Target, an HTH luxR-type domain-containing protein from Pedobacter: MMNEPKIKSALYTKMPAELRRVKIFSSRELEILRLLAEGLDSKQIGEVLYLSTLTVRKHRQNMQIRHRCSNTAALISFAFRSGFLT

Starting design, a 93-residue minibinder: SPEELSPQELRIMAVKLILYIKQHSDKSPDEQAKIFIRIARKSVAGLDTAKEKRIFLKFALEELEELIKTDPEFREMYKKAKPLLLEEIKKHQ

Folding the sequences together gives this model.
């Protein structure tokens, strides 16, 4: 629960209850996002999280596709603007 | 307006809607489509302006299109949901 995104009050109150509980980043994805924001690459993230470099790259690609971010910088920016990173 | 949601925030609602449907993968395509349109309509009802409603619905359609590219098992739900979503879009234009 400590890794749950912070959603702006207006967005939260306007969306249906069914959607409020939906997490747009998994716990593993949030761990990867935090390390990306610290400047780590996929190999370094894999070393920290005990994942293969390929697995980390797949998580990054999936997040980019899901959130329509053309690159890592855009994905990190989206996460900050949306309250998932602080 | 200070309470108007940005396009980015409206897209978050649309992304959440698709993820919610994926949590119902054990349901039939008919049930999934009914859930999809019910929650899309509830989302529209919670928005204050026609502009917000139109932007949200545009993103919902885009996310629905993306879903079948990444998760082809939702193709039958898509076929049922898309006409209903297009009707909803028309109501707010």
């Amino acid at each position: 629960m400590m890794n749950e995104p912070k959603i702006k009050s207006a967005l939260y109150t306007k969306m249906p209850a069914e959607l409020r509980r939906v997490k747009i980043f998994s716990s593993r994805e949030l761990e990867i996002l935090r390390l990306l924001a610290e400047g780590l690459d996929s190999k370094q993230i894999g070393e920290v999280l005990y994942l293969s470099t390929l697995t980390v790259r797949k998580h990054r690609q999936n997040m980019q596709i899901r959130h329509r971010c053309s690159n890592t910088a855009a994905l990190i920016s989206f996460a900050f603007r949306s309250g998932f990173l602080t | 307006s200070p309470e108007e949601l940005s396009p980015q925030e409206l897209r978050i609602m649309a992304v959440k809607l698709i993820l919610y449907i994926k949590q119902h993968s054990d349901k039939s395509p008919d049930e999934q489509a009914k859930i999809f349109i019910r929650i899309a309509r509830k989302s529209v009802a919670g928005l204050d302006t026609a502009k917000e409603k139109r932007i949200f619905l545009k993103f919902a359609l885009e996310e629905l299109e993306e879903l079948i590219k990444t998760d082809p098992e939702f193709r039958e739900m898509y076929k049922k949901a898309k006409p209903l979503l297009l009707e909803e879009i028309k109501k707010h234009q």

The site on the target is largely helical, with a nonpolar surface formed by L11, M15, P16, L19, V22, I24 and F78. The charged target residues K14, E18, R68 and R81 lie around it. The binder lays helix 1 across this surface, while helix 2, helix 3 and nearby loops meet the edges. All structures here are predictions, and every effect on binding is computed from them, not measured.

## Mutant 1

With E3D/D48E, the modelled interface is essentially unchanged. Binder position 3 keeps its backbone hydrogen bond to target K14, which needs no particular side chain. The longer binder E48 still touches that lysine but loses the salt bridge D48 made, at no evident net cost. The starting design stays.

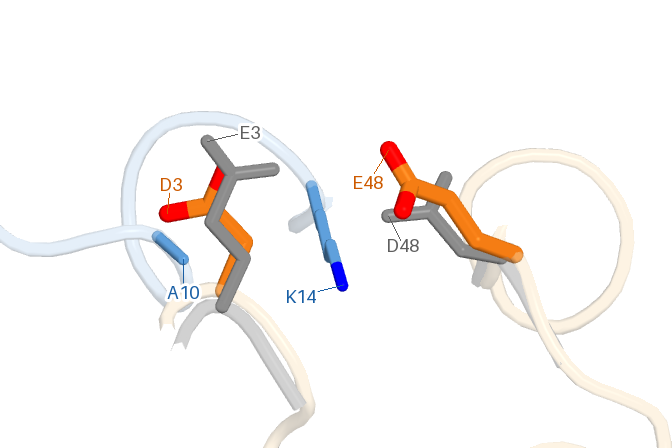
E3D/D48E near target A10 and K14, with the old binder laid onto the new pose, old side chains in gray, new ones in orange and target residues in blue. Throughout, dashed lines are the polar contacts of just the one model drawn; the text follows the consensus of the predictions, so the two can differ.

## Mutant 2

Q8M/E9A/Y20L improves the modelled interface. Binder Q8 touched only target R81, whereas methionine also reaches F78 and S82. Binder A9 keeps the contact with target L11 without placing a charge beside it. Binder L20 gives up the tyrosine's contact with target E18 but stays against L19 and V22. A better match of nonpolar surfaces is a plausible cause, though no single swap can be credited. All three are carried forward.

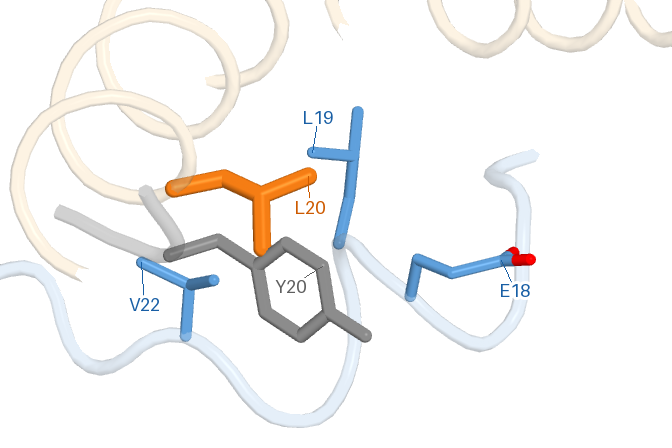
Y20L beside target E18, L19 and V22.

## Mutant 3

M8R/K16W/G46M improves the modelled interface, and the pose shifts. Binder K16 had a salt bridge to target E4 and hydrogen bonds to the backbone of L19 and V22. Tryptophan trades these for contact with target P5, M15, L19, I24 and F84, plus a hydrogen bond to the S82 backbone. A large ring seems well suited to such nonpolar surroundings.

Binder R8 exchanges the methionine's packing for hydrogen bonds to the backbone of target F80 and L85. Binder M46 covers target K14, M15 and P16, where glycine only grazed K14. Any of these may contribute, and this mutant becomes the best design so far.

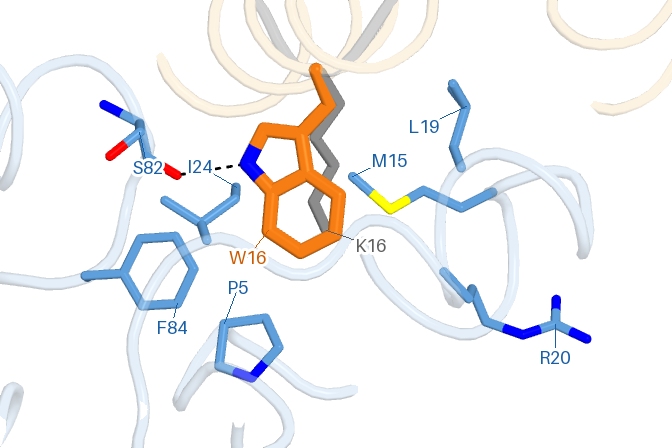
K16W among target P5, M15, L19, I24, S82 and F84, with the old binder laid onto the new pose.

## Mutant 4

Under Q23D/I39R/E63Q the modelled interface deteriorates sharply, and the binder can no longer be placed reliably. Before the swaps, binder Q23 hydrogen-bonded to the backbone of target K23, I39 lay against target E18 and L19, and E63 paired with target R81. Shortening the first, charging the second and neutralizing the third could each do harm. The swaps are dropped.

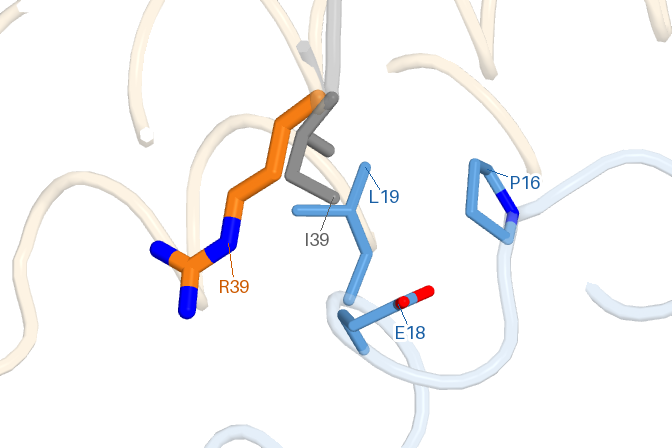
I39R near target P16, E18 and L19, with the mutant laid onto the earlier design's pose.

## Mutant 5

The modelled interface deteriorates markedly with R8K/I12M/E52S. Lysine keeps the charge of binder R8 but not its hydrogen bonds to the target backbone, perhaps because those need arginine's longer reach and forked tip. Binder M12 gains target I7 and loses S82. Binder S52 cannot form the salt bridge to target K14, and binder E3's backbone bond to that residue also goes. None of the swaps is kept.

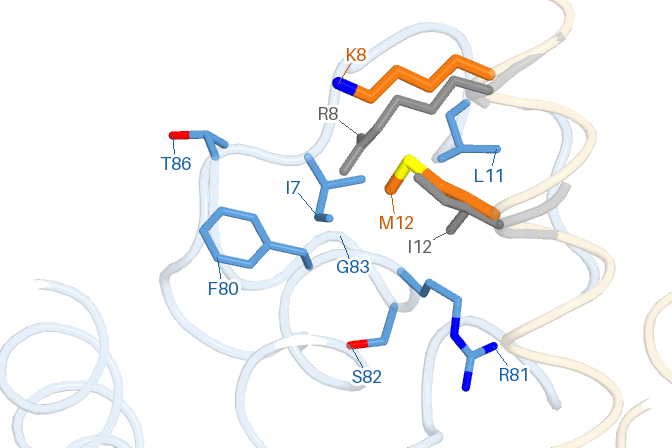
I12M and R8K with target I7, L11, F80, R81, S82 and G83.

## Mutant 6

R8Q/M46D/E52S makes the modelled interface deteriorate. Binder positions 8 and 52 again lose steady contact with the target. Aspartate at binder 46 only brushes target K14 and P16, and forms no salt bridge with the lysine. The short, charged side chain appears a poor substitute for methionine's nonpolar cover. The best design so far is unchanged.

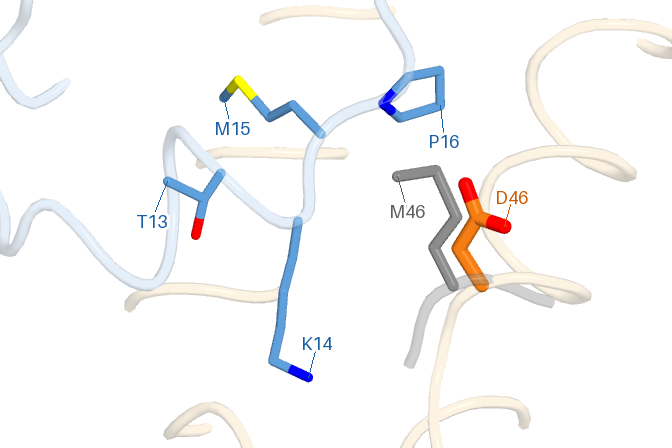
M46D next to target K14, M15 and P16.

## Mutant 7

With L5M/A9F/I39T, the modelled interface deteriorates. Binder F9 reaches target I7 as well as L11, but M5 loses target A10 and T39 loses target E18. The salt bridges from binder R38 to target E18 and from binder E52 to target K14 also disappear. These losses may outweigh what the added ring offers, and the mutant is set aside.

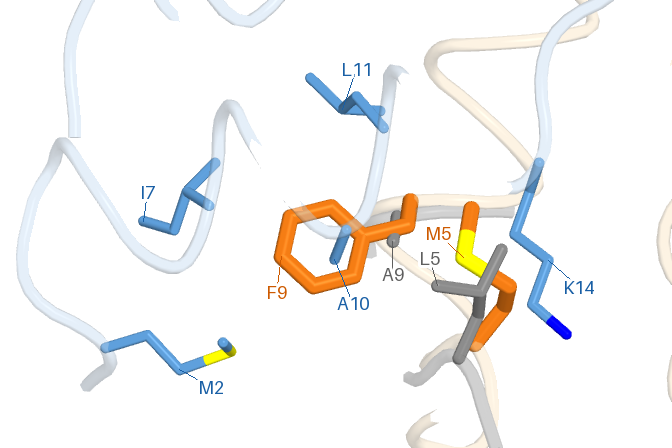
L5M and A9F near target I7, A10, L11 and K14.

## Mutant 8

L20A/M46I/E63D brings a large deterioration in the modelled interface. Binder A20 scarcely reaches target L19 and V22, which leucine covered. The branched binder I46 misses target P16, and D63, a carbon shorter than glutamate, loses the salt bridge to target R81. Each swap reduces reach, which probably explains the result. None is carried forward.

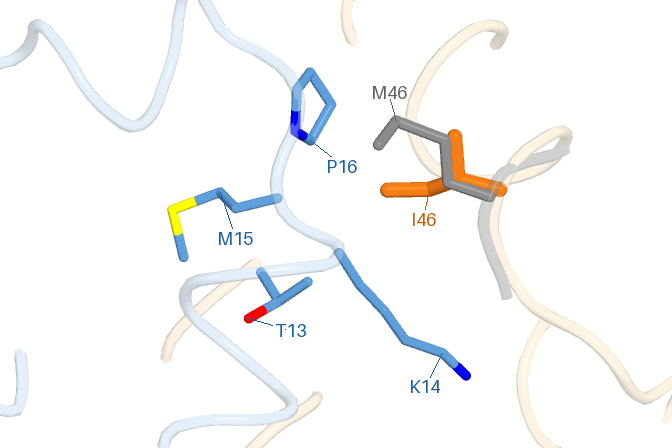
M46I beside target K14, M15 and P16.

## Mutant 9

The modelled interface deteriorates with A9I/L19M/D48Y. Binder I9 adds contact with target I7, but neighbouring binder L5 loses target A10 and L11, possibly through crowding. Binder M19 meets target I24 and F78 as leucine did. Binder Y48 replaces a salt bridge to target K14 with a glancing touch, although mutant 1 lost that bridge without evident harm. The swaps are discarded.

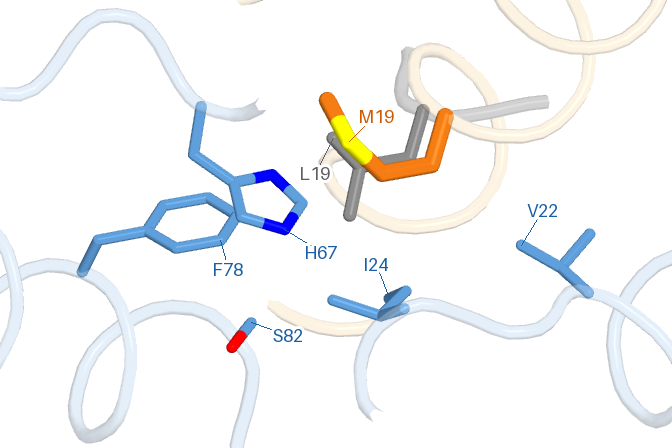
L19M facing target V22, I24, H67 and F78.

## Mutant 10

For L20V/D71F/E73V, the modelled interface deteriorates steeply. Binder D71 and E73 both formed salt bridges with target R68. Now F71 merely rests against the arginine, and V73 has no steady target contact. Binder V20 still meets target L19 and V22, so the lost charge pairing is the more visible explanation, though valine may share the blame. The best design so far stands.

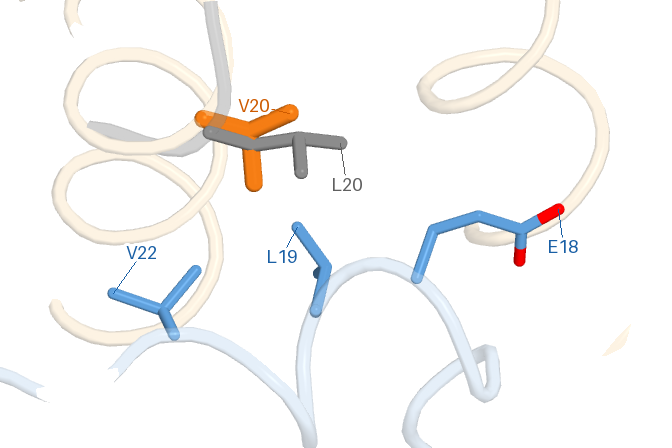
L20V with target E18, L19 and V22.

## Mutant 11

W16D/L20Y/I39L causes the modelled interface to deteriorate severely, leaving no trustworthy placement of the binder. The likeliest cause is aspartate at binder 16, a small charged group where tryptophan spanned target M15, L19, I24 and F84. Tyrosine at binder 20 was accommodated in the starting pose, but it may fit the shifted one less well. Binder L39 also changes the shape offered to target E18 and L19. Nothing is kept.

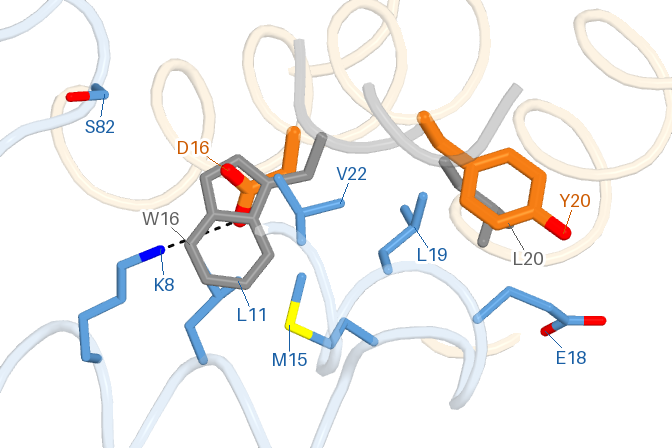
W16D and L20Y near target L11, M15, E18, L19, V22 and S82.

## Mutant 12

With E3G/L20V/M46G, the modelled interface deteriorates. Binder G3 retains the backbone hydrogen bond to target K14. Binder V20 this time reaches only target L19, and G46 leaves target M15 and P16 without the methionine's cover. Binder Q23 also loses its bond to the target K23 backbone. Thinner packing is the probable cost, and the mutant is not taken further.

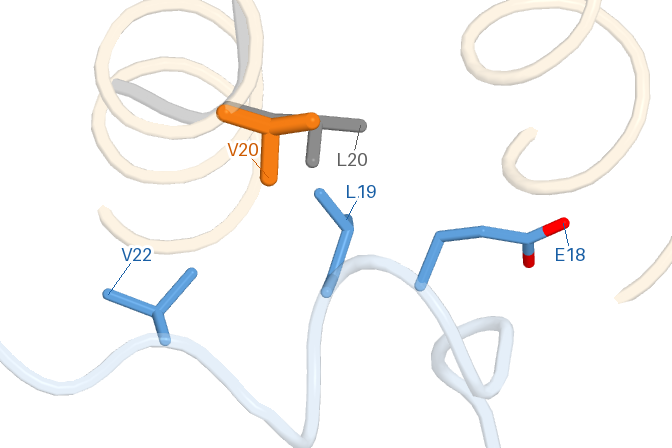
L20V alongside target E18, L19 and V22.

## Mutant 13

The modelled interface deteriorates heavily under E4Q/L20T/E52D. Binder E4 had only a faint contact with target K14 to lose. Binder T20, smaller and more polar than leucine, just skims target E18, L19 and V22, and binder Q23 again loses its hydrogen bond. Binder D52 keeps its charge but not the salt bridge to target K14, suggesting that length matters there. These swaps are dropped.

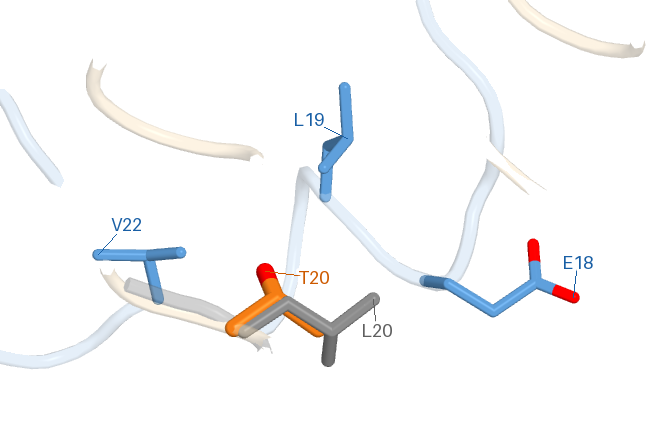
L20T near target E18, L19 and V22.

## Mutant 14

I12F/L17Q/M46L makes the modelled interface deteriorate drastically, with no dependable pose remaining. Binder I12 sat against target L11, S82 and G83, where a phenyl ring may not fit. Glutamine at binder 17 puts a polar group where leucine met target L19, and leucine at binder 46 has less reach than methionine. Their effects cannot be separated, and none is retained.

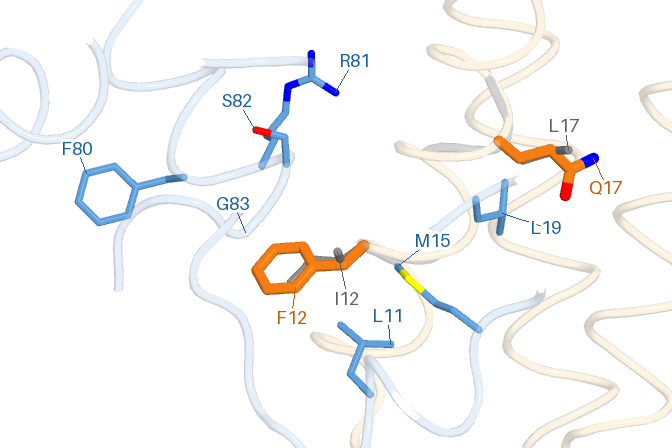
I12F and L17Q near target L11, M15, L19, S82 and G83, with the mutant laid onto the earlier design's pose.

## Mutant 15

A9S/L19E improves the modelled interface. Binder S9 touches target L11 just as alanine did, and binder E19 lies against target I24 and F78 just as leucine did. Glutamate's carbon stem can provide some nonpolar contact, but the unchanged partners do not explain the gain. Both swaps enter the best design so far.

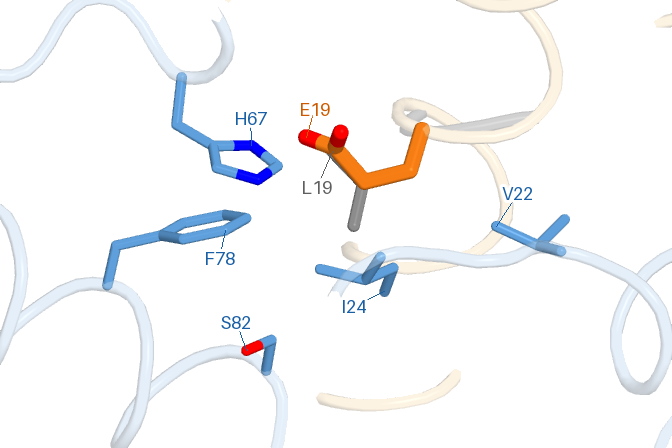
L19E facing target V22, I24, H67 and F78.

## Mutant 16

With L17V/I39F/S43L, the modelled interface deteriorates substantially. Binder V17 still meets target L19, while F39 adds target P16 and L43 adds target L19. Elsewhere, binder E3 and L5 lose target K14, and binder M13 loses target M15. The extra bulk on helix 2 may push these other parts out of place, or valine may suit helix 1 poorly. The swaps are not kept.

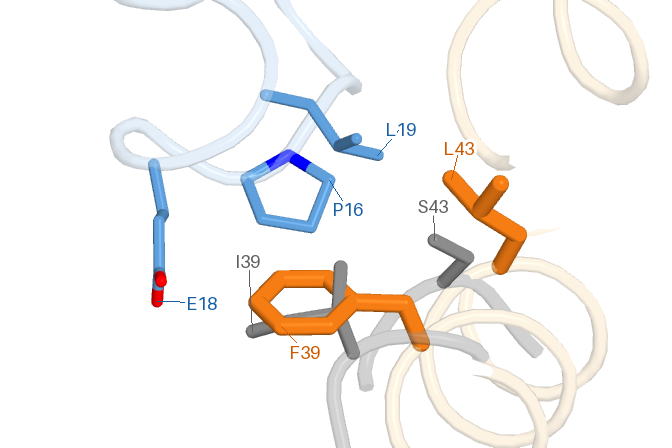
I39F and S43L against target P16, E18 and L19.

## Mutant 17

L17I/E52D leads to a strong deterioration of the modelled interface. Binder I17 keeps contact with target L19, but D52 again falls short of target K14. Binder E3's backbone bond to K14 disappears, as do binder T70's backbone bond and D71's packing with target R68. A new hydrogen bond from binder E19 to target H67 apparently does not compensate. Either swap could be responsible, and both are dropped.

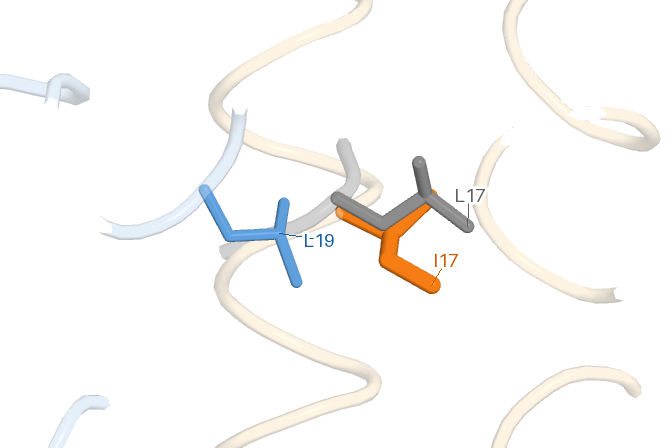
L17I beside target L19.

## The final design

Mutant 15 is the best overall, differing from the start by Q8R/E9S/K16W/L19E/Y20L/G46M. Its modelled interface is greatly improved and is predicted with confidence.

Final sequence: SPEELSPRSLRIMAVWLIELIKQHSDKSPDEQAKIFIRIARKSVAMLDTAKEKRIFLKFALEELEELIKTDPEFREMYKKAKPLLLEEIKKHQ

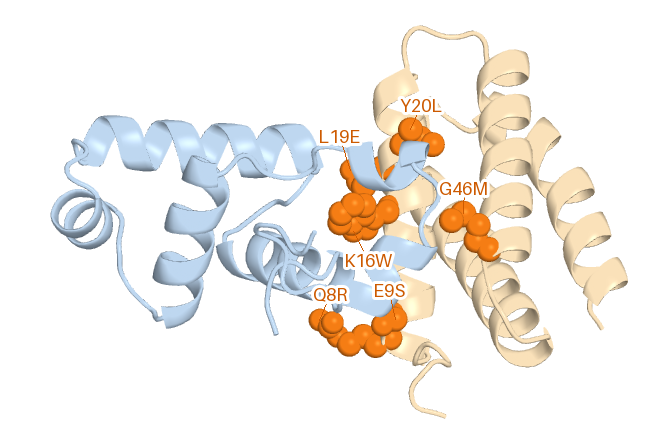
The whole final complex, with the target in pale blue, the binder in pale orange and the side chains that differ from the start as orange spheres.

## What this target wants

The predictions favor a nonpolar centre with well-fitted side chains, although swaps always came in groups and each position's role is inferred. On the binder, that means a large aromatic W16 against target M15, L19, I24 and F84, I12 by target L11, and leucines at 17 and 20 around target L19. A long, flexible M46 covers target K14 to P16, with I39 and a small S43 nearby. Binder 9 does well with a small residue, and binder 19 accepts glutamate.

At the rim, the predictions favor polar side chains with enough reach. Binder R8 and Q23 bond to the target backbone, binder E52 pairs with target K14, binder E63 with target R81, and binder D71 and E73 with target R68.

The changes to avoid, on these predictions, are shrinking binder 16, 20 or 46, replacing L17, adding bulk at 9, 12, 39 or 43, and stripping the acids facing target R68. Even charge-preserving swaps deserve caution, since binder R8K, E52D and E63D each lose their modelled partner.